Designing a nanobody against a YCII-related domain-containing protein

The nanobody covers a mostly helical surface of a YCII-related domain-containing protein from an Actinomycetes bacterium, where acidic side chains lie among arginines and nonpolar patches. Every structure and outcome here is a model's prediction, not an experimental measurement.

Target: MRDAKTVALVLRGHAWRDELTMREQAEIGGHLGLMVRLSREGVIEAAGPFSLPDERLEGDALGFILFADADLETATQALEDDPARAAGTVAYKVLPWYR

Starting nanobody: QVQLVESGGGLVQAGDSLRLSCAASGRTDTIAAMAWFRQAPGKEREFVAAIRWISGTTYYADSVRGRFTISKDNAKNTVNLRMNSLKSEDTAIYYCAALTYRRLRYYLPEEGYAYWGQGTQVTVSS

A model of the two together, with the target as the first chain:
């Protein structure tokens, strides 16, 4: 029996601009602010991008979030407040992860 | 360290409207949601309404849906409850409460709310 952790893939959203680097995308600062806040509150264990800030995205996935103890629904609720999600810059896929 | 102070309670007649306010101070950046609960004499405290602090998504108990409206003003760190078509059964002490990101769960469970105000009395005479 393996315990599941909750994870989220951070994906390009419908408003992602392929000609811009990761750092240049709309509301990416607000996205990072949410990651810091959720980390400080112990909601997420780790988060990180798959590309450096001055690189352009290759493919659809921007990064990965590992939640400390949230179930899928609670993780989804926490990510509701991401301004980059509201702007369409990013989208989320929240998944169980069996270690 | 979040402090909550309610205001706006009072005595009104059935059918009247009333507006409650709750001011938040301290570490308000930790707030994920704000809510109102109420407790009538001799009864358990019950959920009334909640609002997600950033998104504005609202939730209502069935007993108040359509009559009460929860709203927020993030610039003033306040949450409000407009209560229309008041009934005698709405008589209670109304409490403002805050849910932090650390305690965020599957909505609405009272035990998730970490900070509470002192309460404000609403009395509806028939």
């Amino acid at each position: 029996m393996r315990d599941a952790k909750t994870v989220a893939l951070v994906l390009r959203g419908h408003a992602w601009r392929d000609e811009l680097t990761m750092r240049e995308q709309a509301e990416i600062g607000g996205h990072l602010g949410l990651m810091v806040r959720l980390s400080r509150e112990g909601v997420i264990e780790a988060a990180g991008p798959f590309s450096l800030p001055d690189e352009r995205l290759e493919g659809d996935a921007l990064g990965f979030i590992l939640f400390a103890d949230a179930d899928l629904e609670t993780a989804t609720q926490a990510l509701e407040d991401d301004p980059a999600r509201a702007a369409g810059t990013v989208a989320y896929k929240v998944l169980p992860w069996y270690r | 360290q979040v402090q909550l102070v309610e205001s706006g309670g009072g005595l009104v007649q059935a059918g009247d409207s009333l507006r409650l306010s709750c001011a938040a101070s301290g570490r308000t950046d930790t707030i994920a949601a704000m809510a109102w609960f109420r407790q009538a004499p001799g009864k358990e405290r019950e959920f009334v309404a909640a609002i997600r602090w950033i998104s504005g998504t609202t939730y209502y108990a069935d007993s108040v849906r359509g009559r009460f409206t929860i709203s927020k003003d993030n610039a003033k760190n306040t949450v409000n409850l407009r209560m229309n078509s008041l009934k005698s059964e709405d008589t209670a002490i109304y409490y403002c409460a805050a849910l932090t990101y650390r305690r965020l769960r599957y909505y609405l469970p009272e035990e998730g709310y970490a900070y509470w105000g002192q309460g404000t009395q609403v009395t509806v005479s028939s």

Numbering runs sequentially along each chain, without an antibody scheme. At the start, the binder's R52 forms salt bridges with target E80 and D81, while its Y101 rests against target R37, L38, E41 and D81.

1. What happens to binding if I54R and R102S are introduced? Predicted binding drops sharply. Binder I54 in CDR2 originally touches target D81, and binder R102 in CDR3 touches target E41. The mutant has no reliable bound arrangement, and neither substitution can be blamed separately.

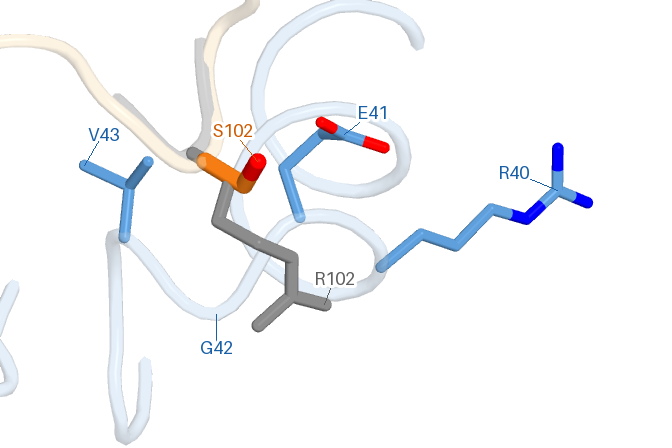
R102S overlaid on the earlier pose, with the old side chain gray, the new one orange and target R40, E41, G42 and V43 blue. Each close-up shows one of several predicted models, with close polar atoms joined by dashes; the text follows the consensus of the predictions, so the two can differ.

2. In which direction do R52P and T100A push binding? Steeply downward, in the prediction. Binder T100 only grazes target E41, but R52 in CDR2 supplies two salt bridges and a hydrogen bond to the target's Q77 backbone. Proline can make none of these, which may explain why no dependable pose emerges.

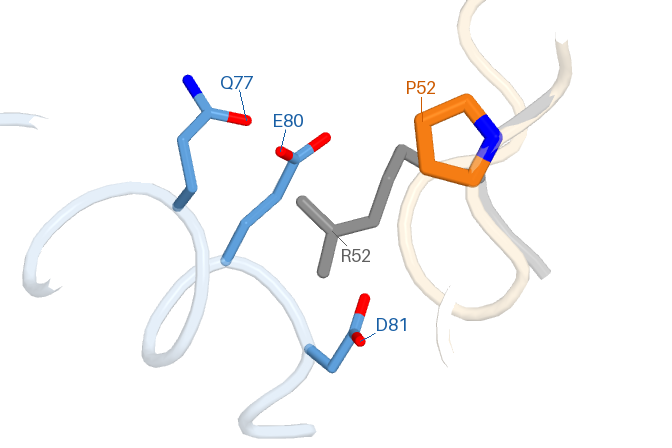
R52P overlaid on the earlier pose, beside target Q77, E80 and D81.

3. Is Y107R a gain-of-affinity substitution? Yes, predicted affinity improves. The CDR3 tyrosine hardly reaches target Q77, whereas the arginine makes a backbone hydrogen bond to it, as binder R105 now does too. The benefit may come from how the loop settles. This mutant becomes the best design so far.

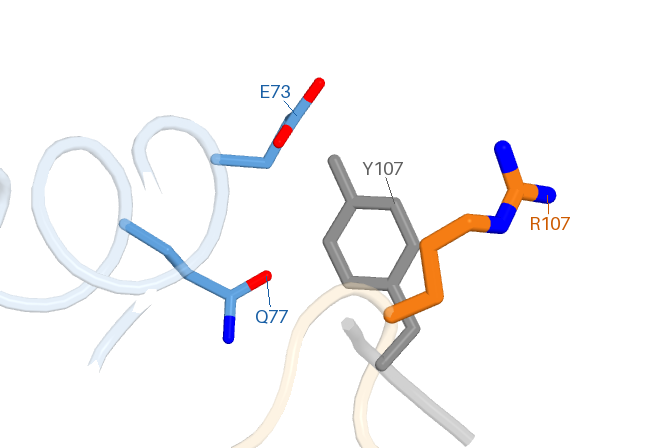
Y107R beside target E73 and Q77.

4. Do R105K and P109G reduce the binder's affinity for the target? Yes, they are predicted to reduce it. CDR3 position 105 trades its backbone hydrogen bond to target Q77 for contact with E73 and a salt bridge to D71. Neither residue at binder position 109 makes lasting contact, but glycine may loosen the loop.

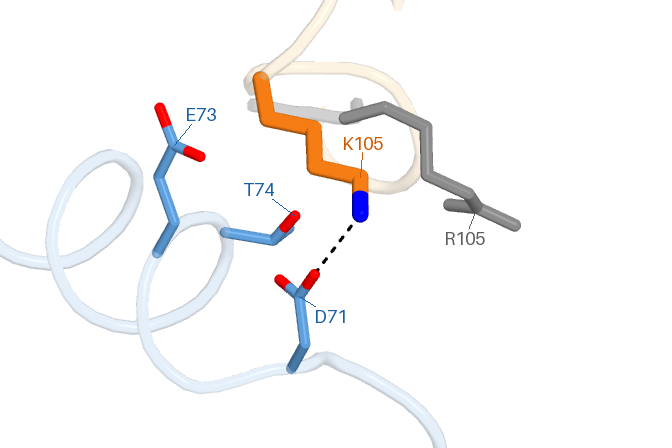
R105K beside target D71, E73 and T74.

5. What happens to binding with Y101K and Y106R? Computed binding decreases, and the nanobody sits differently. In CDR3, Y101's broad packing and hydrogen bond to target D81 give way to a lysine brushing target R17 and E19. Binder position 106 loses its hold on target E73 and T74. Either tyrosine's loss could be responsible.

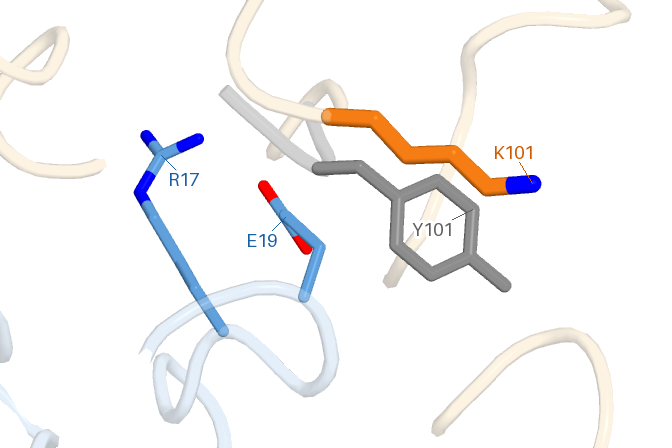
Y101K near target R17 and E19, with the old binder overlaid on the new pose.

6. In which direction do R103A and Y106K push binding? Far downward, as modelled. Binder R103 has no persistent target contact, while Y106 lies against target E73 and makes a backbone hydrogen bond to T74. Losing the tyrosine is a plausible cause, but the mutant cannot be placed reliably and neither substitution is isolated.

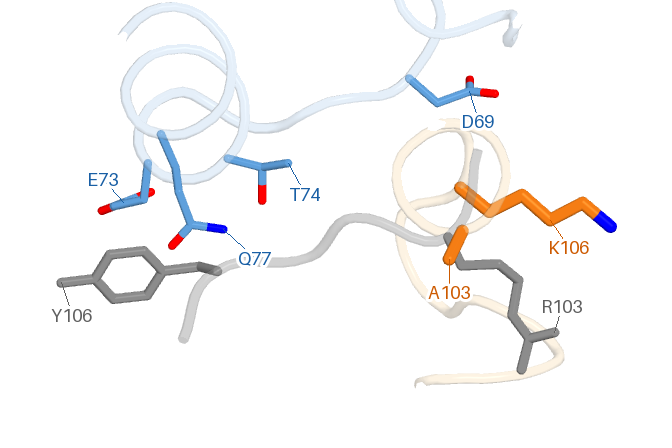
Y106K and R103A overlaid on the earlier pose, near target D69, E73, T74 and Q77.

7. Are M34I and S55L a gain-of-affinity pair? Yes, predicted affinity improves greatly. In CDR2, S55 touches target E80 and makes a backbone hydrogen bond to D81; leucine instead nestles against D81, P83 and A86, probably burying nonpolar surface. Binder D29 gains a salt bridge to target R40, while R52 loses its bridge to target E80. CDR1 position 34 makes no lasting contact either way, though it could help indirectly. Both substitutions are carried forward.

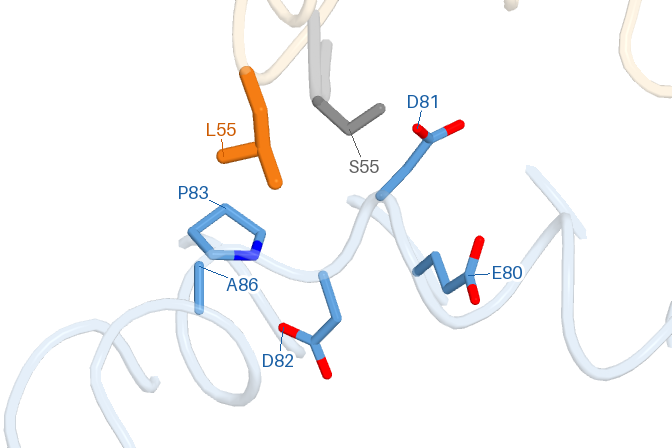
S55L beside target E80, D81, P83 and A86.

8. Does L55F reduce affinity? Yes, the predicted loss is large. Phenylalanine keeps leucine's target contacts and adds D82, but binder I54 leaves target R37 and P83, and binder R102 loses a salt bridge to target E41. The ring may be too bulky for its neighbour to stay seated.

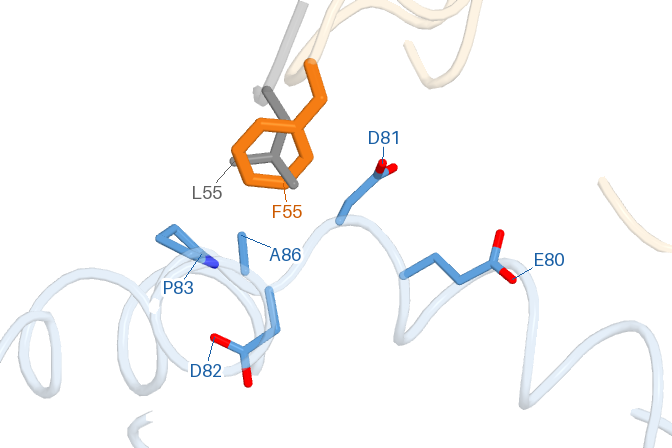
L55F beside target D81, D82, P83 and A86.

9. What happens to binding if I54R is introduced alone? Predicted binding falls steeply, leaving no trustworthy pose. In the best design so far, binder I54 rests on target R37 and P83. Arginine would put a positive charge beside R37, probably exchanging nonpolar packing for repulsion.

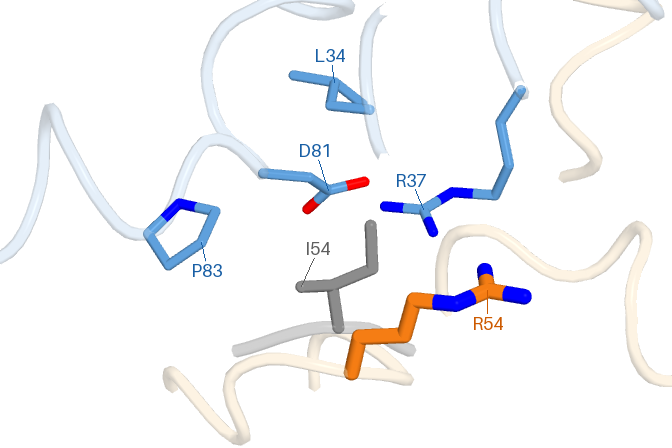
I54R near target L34, R37, D81 and P83.

10. In which direction do A32H and L55Y push binding? Sharply downward, by prediction. Binder A32 in CDR1 just brushes target D81, and L55 sits against target D81, P83 and A86. Both replacements are larger and could crowd this area, although no reliable complex is available to show it.

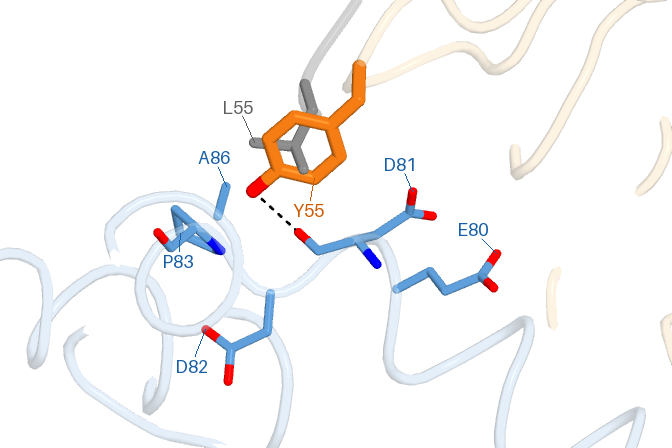
L55Y near target D81, P83 and A86.

11. Are L55M and Y101N a gain-of-affinity pair? No, they greatly reduce computed affinity, and the pose becomes uncertain. Binder Y101 spans target L34, L38, E41 and D81, a reach asparagine probably cannot match. Methionine also replaces the leucine against target P83, but its own effect is unknown.

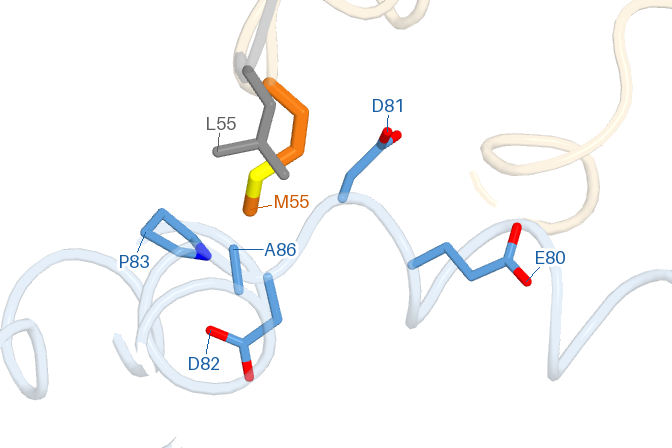
L55M overlaid on the earlier pose, near target D81, P83 and A86.

12. Do T30S and L104M reduce affinity? No, they raise it in the prediction. In CDR3, leucine touches only target A78, whereas the longer, flexible methionine also reaches T74 and Q77, and binder Y106 regains target E73 and T74. In CDR1, serine keeps threonine's contact with target E41, whose salt bridge passes from binder R102 to R27. Either substitution could contribute, and both are carried forward.

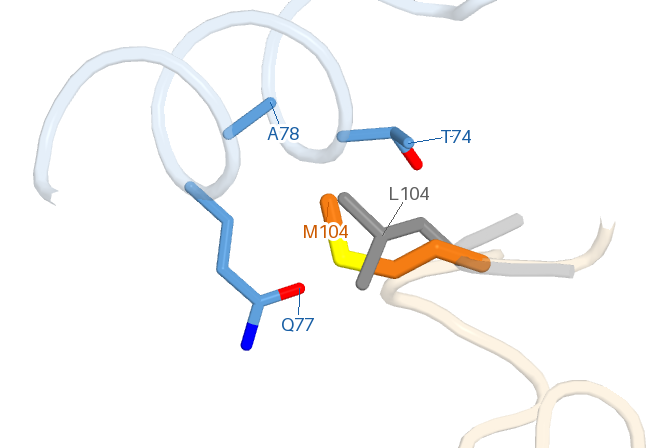
L104M beside target T74, Q77 and A78.

13. What happens to binding with I54F? Modelled binding decreases greatly. Isoleucine touches target R37 and P83, but phenylalanine keeps only R37, and binder L55 also loses P83. The ring seems to spoil the fit of both CDR2 side chains around this proline.

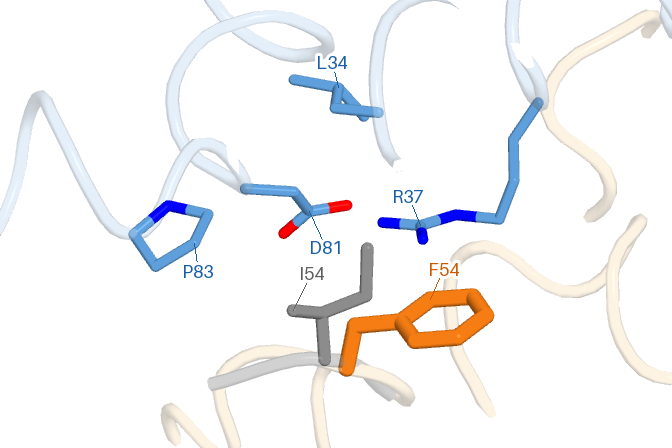
I54F near target L34, R37, D81 and P83.

14. In which direction does L55Y alone push binding? Far downward, in the prediction. Leucine lies against target D81 and P83, while tyrosine meets only A86, and binder I54 slips off target P83. As with phenylalanine, an aromatic ring appears too large here.

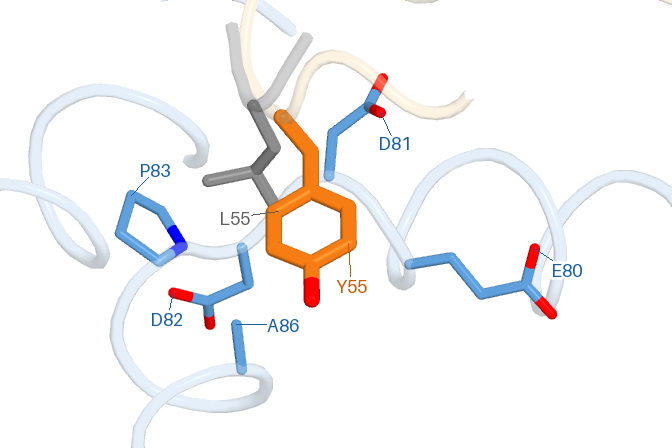
L55Y beside target D81, P83 and A86.

15. Are the reversions L55S and M104L a gain-of-affinity pair? No, predicted affinity falls sharply. Serine gives up target P83 and only skims D81. Leucine keeps target A78 but loses T74 and Q77, and binder Y106 releases target E73 and T74. Reduced packing in both loops probably contributes.

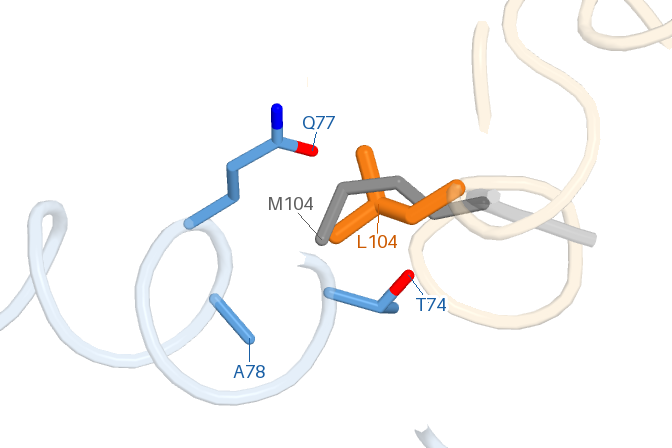
M104L beside target T74, Q77 and A78.

16. Do S30T and L55Y reduce affinity? Yes, they are predicted to reduce it greatly. Binder position 30 still touches target E41, while tyrosine again trades target D81 and P83 for A86. Since L55Y alone causes a large loss, it is the likelier cause.

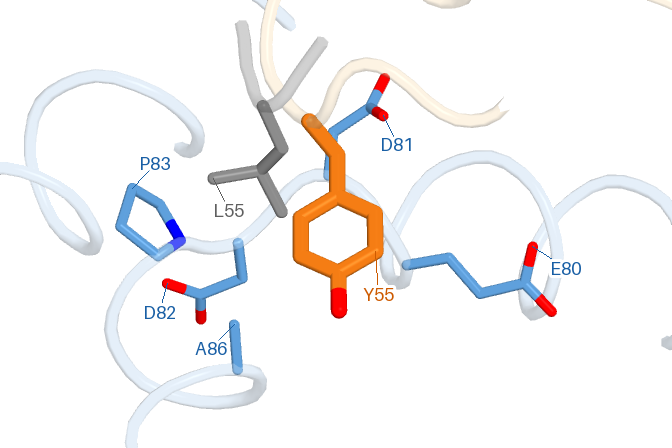
L55Y near target E80, D81, D82, P83 and A86.

The best design overall is mutant 12, which carries T30S, M34I, S55L, L104M and Y107R. It is predicted to bind far better than the starting nanobody, with a confidently modelled interface.

Final nanobody: QVQLVESGGGLVQAGDSLRLSCAASGRTDSIAAIAWFRQAPGKEREFVAAIRWILGTTYYADSVRGRFTISKDNAKNTVNLRMNSLKSEDTAIYYCAALTYRRMRYRLPEEGYAYWGQGTQVTVSS

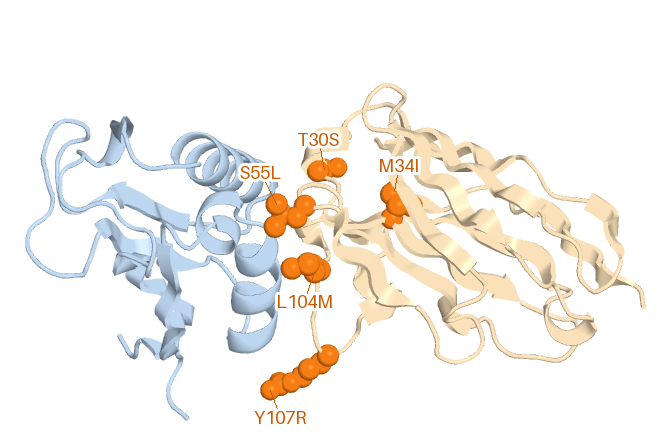
The final complex, with the target pale blue, the binder pale orange and side chains that differ from the start as orange spheres.

On this target, the predictions favor branched aliphatic side chains at binder positions 54 and 55, with isoleucine and leucine sharing target P83. They favor keeping Y101, which spans target L34, L38, E41 and A78 and hydrogen-bonds to D81. A flexible nonpolar residue at 104 and tyrosine at 106 cover the target helix from E73 to A78, although the evidence for 101, 104 and 106 comes from paired substitutions. Arginine is preferred to tyrosine at 107, perhaps indirectly.

Around this packing, the favored design matches charges: binder R52 with target D81, binder R27 with target E41, and binder D29 with target R40. Binder R102 adds hydrogen bonds to the target backbone at R40 and E41. The predictions argue against aromatic rings at 54 or 55, arginine at 54, and combinations that remove R52, Y101 or Y106.